The starting design was a 113-residue nanobody, modelled against a PilT domain protein from Leptospiraceae. What this post calls a binding effect is a computational prediction, and the structures were likewise computed rather than measured.

Target: MTYLLDTRALIWFLTEPKKISGKTMKRLLMPETSVYFSSISFWEISLKFSIGKLNLKGGGPDSLLEAAKEQGFKFITVSEQDALGFANVPRHIHSDPFDRMLIWQAVSRGLTLVSAEAQLSEYQALGLKWVW

Starting nanobody: DVQLQASGGGSVQAGGSLRLSCVASQNLSEKYFLGWYRQVPGSQRERVALIKAEYIVYAGSVEGRFTISRDNAKNSIYLQMNNLKPEDSAVYYCRASYRKSYWGQGTQVTVSS

The two are predicted to dock like this:
């Protein structure tokens, strides 16, 4: 199974793992699982940290990046195809460009998005797979 | 830096039991991966058991026979190994990781038939 963490799931896994559901944590810890995280999540983290809208314990965004890599998660960047293609994600459902990019990256790469977000069923026609 | 001291290895006949212990030099919070790995001669080091917060995963080859646990008051993790088989013979290493990996020095387990 191949997963992409959304930003909230990534932060929770790394800093507050008790907030991850038991079902989701079991999926992420299975040895045959590949878990990805996106540079767009770190852009969001850095932005929100810099403006005081994100409280991180024990260091800043750099420390989270080190932890994500050390815990075996695979990093993906925003490609030219991502930058152009995220516009395929309908804005009227989600206006947040970080979420729209993560949804597109999951769809375009065939990854299952790990997200506690309530409104993902509307992306099923786009080909989104998700779990929580 | 975290220092890990592993102990409890030894020689035992097949079907026997051993309990490995690993003591950390400081408290390890729930965000750490804590685990036991083993290395069989001629092979790469493999994960045997992993714990993060309340969640535990075992390698298929040891599931049902081995139990990982932690004691936060003693800064310790344990591996209870039951119904040991000759193929369980290896050097066992404890690991703690968050931003870095810290490894114990290893403890030899030898299971004779």
């Amino acid at each position: 199974m191949t997963y992409l963490l959304d930003t909230r799931a990534l932060i929770w896994f790394l800093t507050e793992p008790k907030k991850i559901s038991g079902k989701t944590m079991k999926r992420l810890l299975m040895p045959e699982t590949s878990v990805y995280f996106s540079s767009i999540s770190f852009w969001e983290i850095s932005l929100k940290f810099s403006i005081g809208k994100l409280n991180l314990k024990g260091g800043g965004p750099d420390s989270l990046l080190e932890a994500a890599k050390e815990q075996g998660f695979k990093f993906i960047t925003v490609s030219e195809q991502d930058a152009l293609g995220f516009a395929n994600v309908p804005r009227h459902i989600h206006s947040d460009p970080f979420d729209r990019m993560l949804i597109w990256q999951a769809v375009s790469r065939g990854l299952t998005l790990v997200s506690a977000e309530a409104q993902l069923s509307e992306y099923q026609a786009l080909g989104l797979k998700w779990v929580w | 830096d975290v220092q890990l001291q592993a102990s409890g290895g030894g020689s035992v006949q097949a079907g026997g039991s051993l309990r490995l212990s690993c003591v950390a030099s400081q408290n390890l919070s729930e965000k750490y991966f804590l685990g036991w790995y083993r290395q069989v001669p001629g092979s790469q080091r493999e994960r045997v058991a992993l714990i993060k917060a309340e969640y535990i995963v075992y390698a298929g080859s040891v599931e049902g026979r081995f139990t990982i646990s932690r004691d936060n008051a003693k800064n310790s993790i344990y591996l209870q190994m039951n119904n040991l088989k000759p193929e369980d013979s290896a050097v066992y290493y404890c690991r703690a990781s968050y931003r870095k990996s810290y490894w114990g020095q290893g403890t030899q387990v030898t299971v004779s038939s």

Numbering runs sequentially along each chain, without an antibody scheme. The nanobody sat across a helical surface. Its CDR1 and CDR2 loops covered the target's F13, P17, K18, G22, M25 and L29. CDR3 lay against target residues S63 to Q71, with the binder's R95 and R99 forming salt bridges to E70 and E66. This design was the first lead.

## Design 1: Y98->I/R99->Y

In CDR3, Y98 touched the target's A67 and hydrogen-bonded to its L14 backbone, while R99 lay along S63, E66 and A67. For binding, the pair of edits was predicted to be strongly detrimental. No reliable pose emerged. Losing a ring or the charge opposite E66 could each explain it.

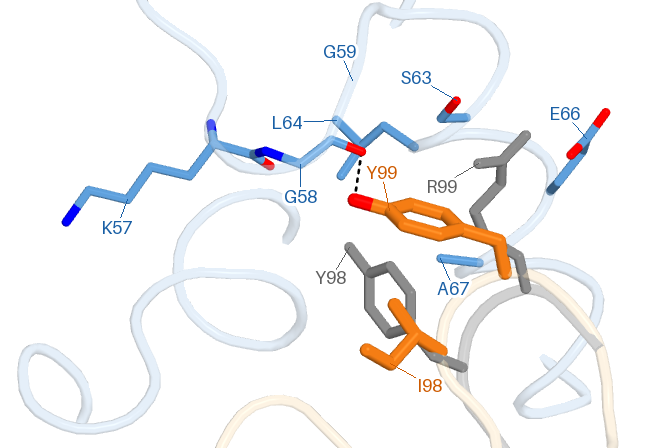
Y98->I/R99->Y near target S63, L64, E66 and A67, with old side chains gray, new ones orange and target residues blue. Each close-up shows one of several predicted models, with close polar atoms joined by dashes; the description keeps to bonds found in a majority of the models.

## Design 2: R95->H/Y98->L

This design replaced R95, partner of the target's E70, and again Y98, beside A67. With these edits, binding was likely to be much poorer. The pose was uncertain. Histidine is shorter than arginine and usually uncharged, so it probably could not hold the salt bridge, though leucine may share the blame.

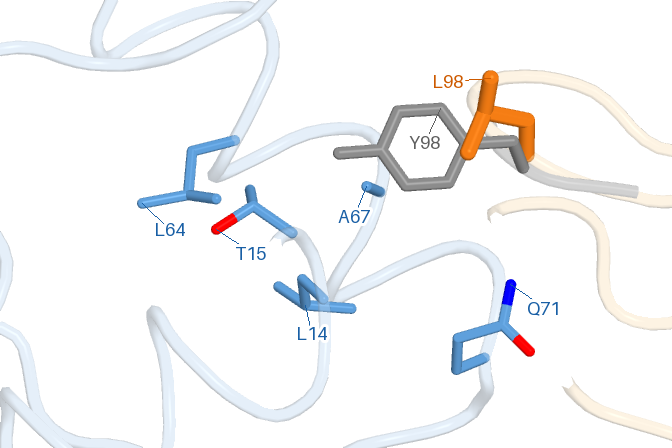
Y98->L near target L14, T15, L64, A67 and Q71.

## Design 3: Y55->F/V57->G

In CDR2, Y55 rested on the target's G22 and M25, and V57 on its L29. Predicted affinity went up, and this became the current lead. F55 kept tyrosine's contacts, while G57 only grazed the target. The binder's R47 and L50 reached P31 and its K52 reached M25, although Y98 lost its bond to L14. Dropping a hydroxyl may suit this nonpolar patch, or removing valine may have let the loop settle closer.

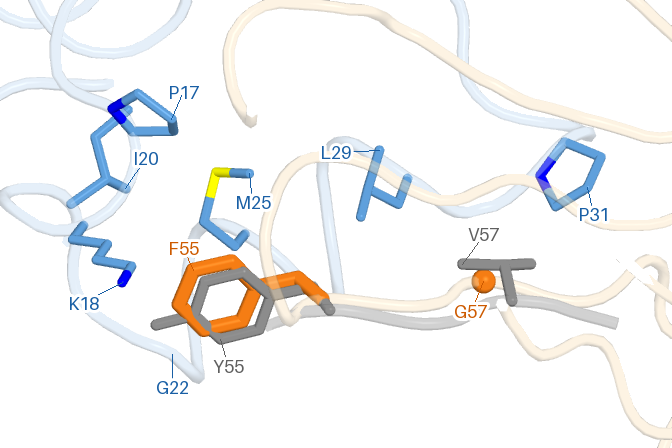
Y55->F/V57->G near target P17, G22, M25, L29 and P31.

## Design 4: K52->Y/Y98->F

The binder's K52 lay among the target's F13, P17, M25 and L29, hydrogen-bonding to Q71 and the F13 backbone. Y98 touched A67. Under these edits, predicted binding was far worse. Y52 kept the backbone bond but lost Q71 and M25, and F98 made no lasting contact. Tyrosine may be too bulky at 52, but the edits were not separated.

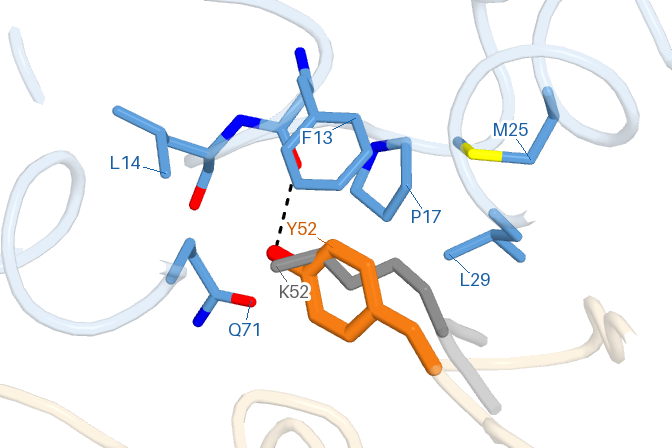
K52->Y near target F13, P17, M25, L29 and Q71.

## Design 5: F55->Y/A59->K

Tyrosine returned to position 55, over the target's G22 and M25, and lysine replaced A59, which touched P31. This variant was predicted to bind less tightly than the current lead. Both positions kept their partners, but the binder's K52 lost its bond to Q71. Added polarity on nonpolar surfaces is a plausible cause.

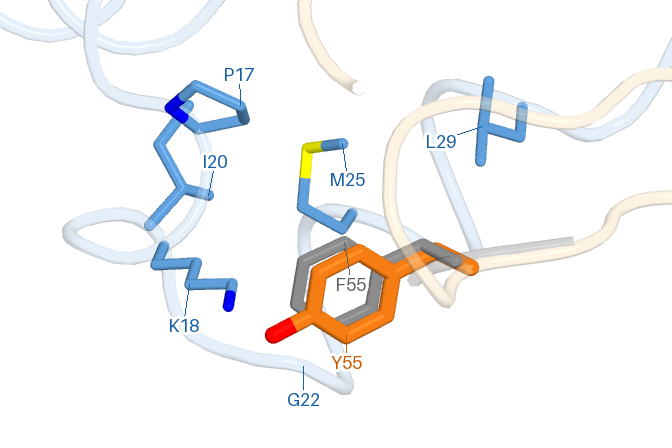
F55->Y near target P17, G22, M25 and L29.

## Design 6: F33->W

In CDR1, F33 sat against the target's L29 and Q71. For modelled binding, tryptophan here was severely detrimental. The complex had no dependable pose, suggesting that the space was too tight for a double ring.

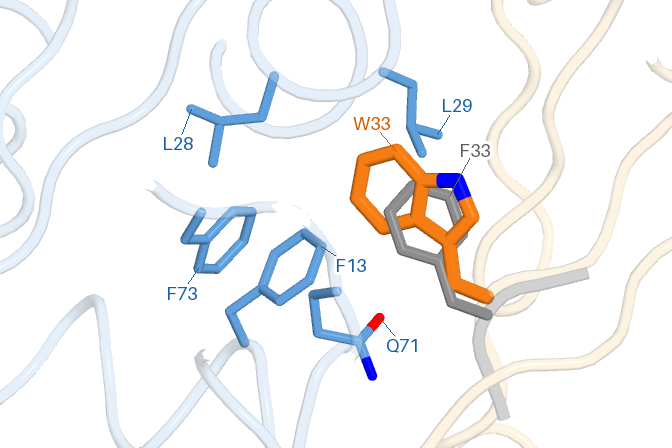
F33->W near target F13, L28, L29, Q71 and F73.

## Design 7: K52->H

This edit changed only K52, the binder residue bonded to the target's Q71 and F13 backbone. With histidine there, binding was likely to be better, and the design became the current lead. H52 kept the F13 bond and the contacts with P17 and L29, but let go of Q71 and M25. The binder's F33 gained L14, and framework residue R47 bonded to the backbone of L29 and M30. A compact ring probably supplied the hydrogen bond without putting a charge in a largely nonpolar spot.

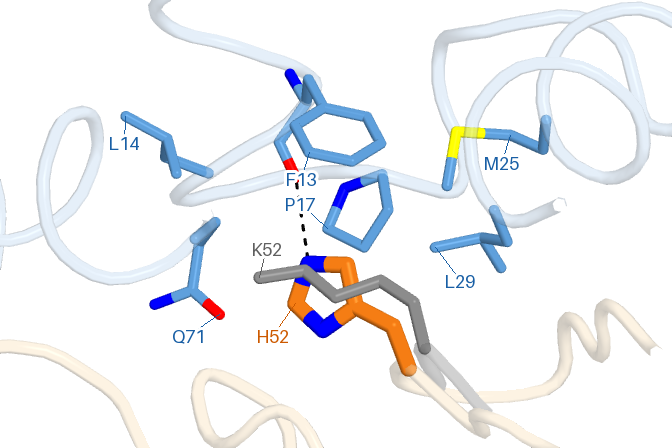
K52->H near target F13, L14, P17, L29 and Q71.

## Design 8: F33->Y/S97->A

F33 now touched the target's F13, L14, L29 and Q71, and CDR3's S97 hydrogen-bonded to Q71. Predicted affinity for the double variant fell sharply. No trustworthy pose was found. One edit pushed a hydroxyl into greasy surroundings and the other removed a bonded one, and either could be costly.

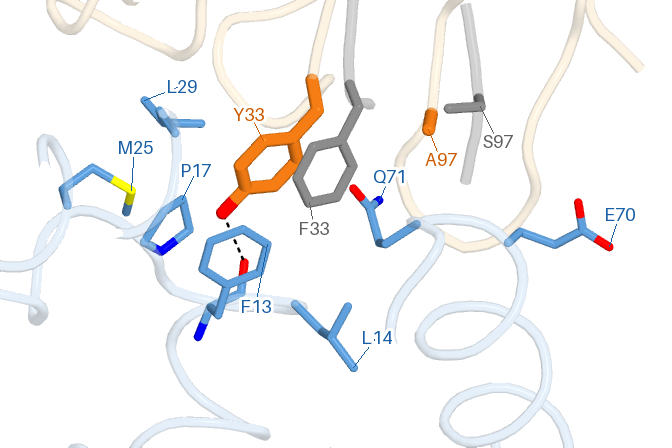
F33->Y/S97->A near target F13, L14, L29, E70 and Q71.

## Design 9: L50->V/F55->D

In CDR2, L50 leaned on the target's L29, and F55 covered P17, K18, G22 and M25. Under these edits, modelled binding was much worse. The pose could not be resolved. Aspartate would put a charge where a ring had covered mostly nonpolar surface, and valine has less reach than leucine.

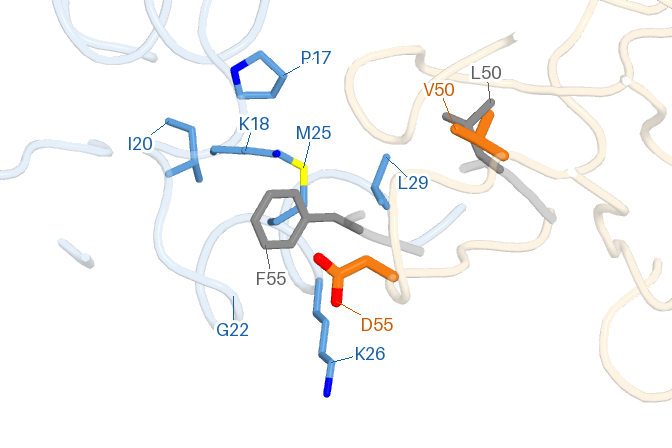
L50->V/F55->D near target P17, K18, G22, M25 and L29.

## Design 10: F55->M/Y58->F

F55 was edited again, along with Y58, which only brushed the target's M30, P31 and E32. The variant was predicted to bind far less tightly than the current lead. M55 held G22 and M25 but lost P17 and K18, while F58 stayed peripheral. A flexible chain may cover this patch less well than a flat ring.

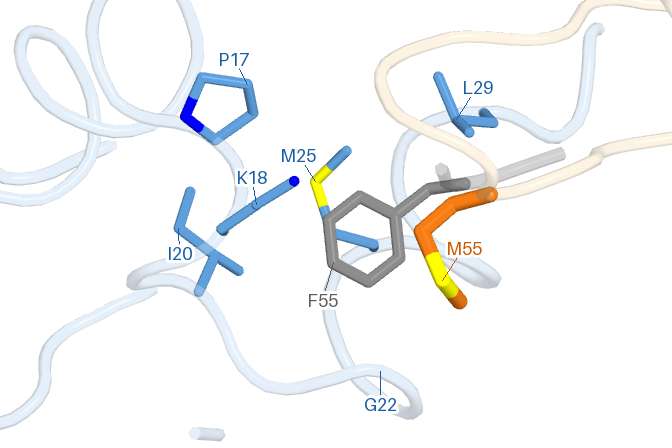
F55->M near target P17, K18, G22 and M25.

## Design 11: F33->W/L50->N

The binder's F33 and L50 both pressed on the target's L29. For predicted binding, replacing them was highly detrimental. There was no convincing pose. Tryptophan alone had done the same on an earlier lead, so asparagine's part is unknown.

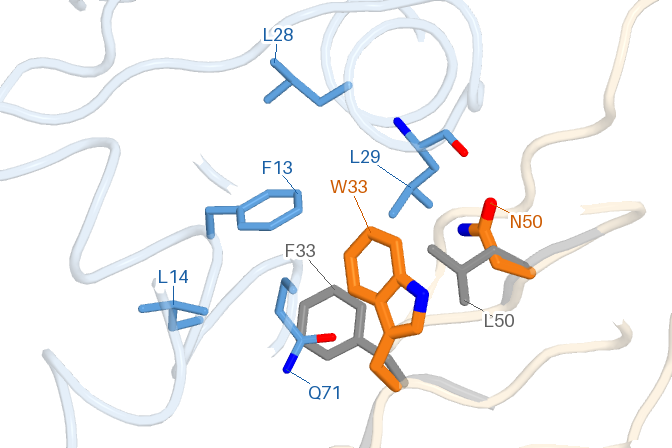
F33->W/L50->N, laid onto the earlier design's pose, near target F13, L14, L29 and Q71.

## Design 12: E54->F/I56->D

In CDR2, E54 lay against the target's K18, and I56 skimmed K26 and L29. With both changed, binding was expected to be far poorer. F54 still touched K18 and D56 gained a salt bridge to K26, but the binder's F55 lost P17 and K18, and its A59 lost P31. The new bridge apparently could not offset a shifted loop and the loss of an acid beside K18.

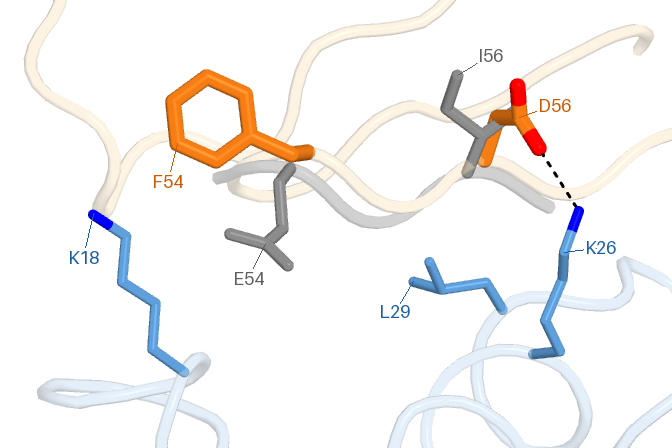
E54->F/I56->D near target K18, K26 and L29.

## Design 13: F33->L

This edit changed only F33, nestled among the target's F13, L14, L29 and Q71. Predicted affinity dropped steeply. L33 reached only Q71, and the binder's R47 traded its bonds to L29 and M30 for one to P31. Leucine is greasy but seemed too small to fill the site.

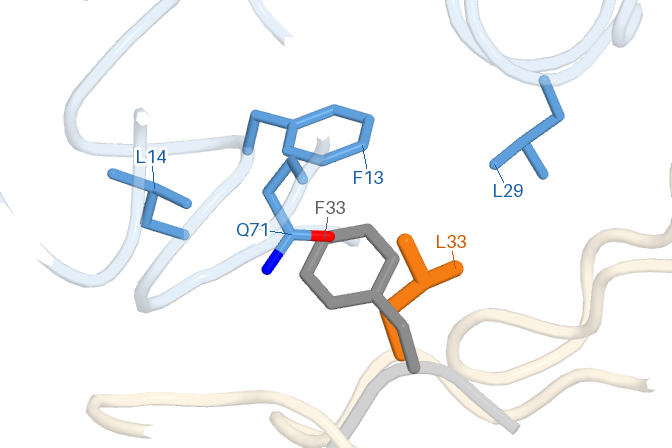
F33->L near target F13, L14, L29 and Q71.

## Design 14: L50->V/Y98->H

L50 touched the target's L29. Y98 touched L14 and A67, with its backbone bonded to Q71. Under this pair, computed binding was far worse. V50 still reached L29, whereas H98 made only glancing contacts. That points toward the smaller ring at 98, without clearing valine.

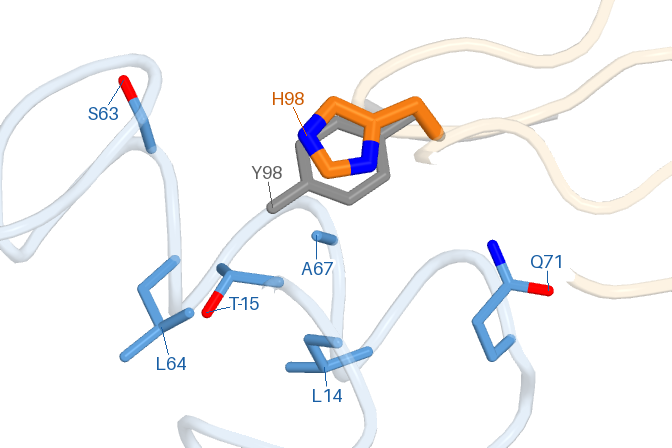
Y98->H near target L14, S63, L64, A67 and Q71.

## Design 15: A53->Y/Y98->W

CDR2's A53 touched the target's P17, and Y98 lay on L14 and A67. This variant was predicted to bind more tightly than the current lead, and replaced it. Y53 kept P17, added T15 and bonded to its backbone. W98 kept tyrosine's contacts, reached L64 and hydrogen-bonded to S63. The binder's H52 gained a bond to the L14 backbone, while its E30 lost a salt bridge to K18. Both larger rings probably filled spare room, and neither can take sole credit.

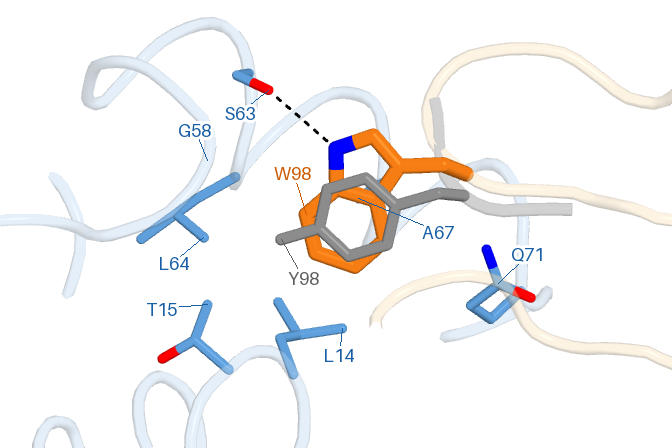
Y98->W near target L14, S63, L64, A67 and Q71.

## Design 16: F55->P/Y58->N

F55 spanned the target's P17, K18, G22 and M25, while Y58 hovered near P31. For binding, these edits were predicted to be very detrimental. No credible pose remained. Proline removes the aromatic face and may distort CDR2, though asparagine could also have contributed.

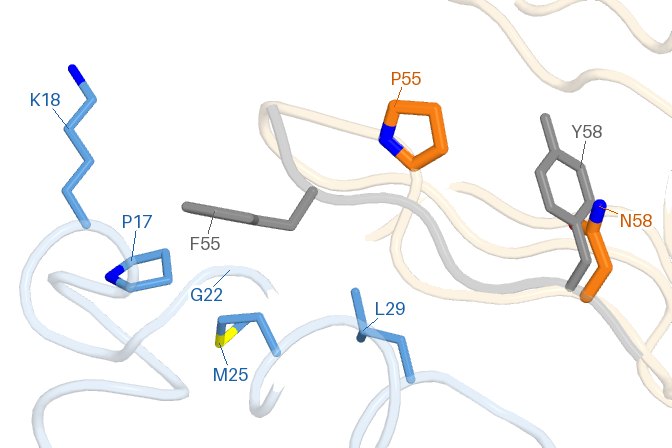
F55->P/Y58->N, laid onto the earlier design's pose, near target P17, K18, G22, M25 and L29.

## The final design

Design 15 was the best overall, carrying K52->H/A53->Y/Y55->F/V57->G/Y98->W. It was predicted to bind far better than the start, with a confidently modelled interface.

Final nanobody: DVQLQASGGGSVQAGGSLRLSCVASQNLSEKYFLGWYRQVPGSQRERVALIHYEFIGYAGSVEGRFTISRDNAKNSIYLQMNNLKPEDSAVYYCRASWRKSYWGQGTQVTVSS

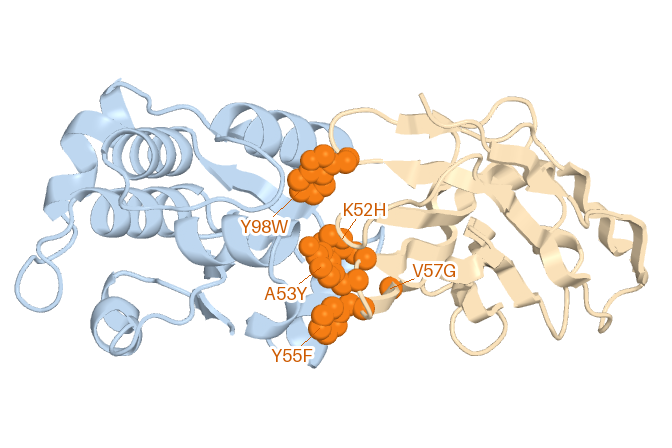
The whole final complex, with the target pale blue, the binder pale orange and side chains that differ from the start as orange spheres.

## What this target wants

The predictions favored well-fitted rings on the target's nonpolar patches. The clearest evidence came from single edits: phenylalanine at binder position 33, against F13, L14 and L29, and histidine at 52, bonded to the target's backbone. Paired edits supported phenylalanine at 55 over G22 and M25, glycine at 57, tyrosine at 53 on T15 and P17, and tryptophan at 98 against L14, L64 and A67.

Around that core, the best model kept the binder's R95 and R99 opposite E70 and E66, S97 bonded to Q71, L50 on L29, E54 beside K18, and R47 on the L29 and M30 backbone. None of these was tested alone.

The predictions argued against resizing F33 in either direction. Less directly, they disfavored losing the ring at 55, shrinking 98 or removing the CDR3 arginines, and a new salt bridge at the rim did not make up for lost packing.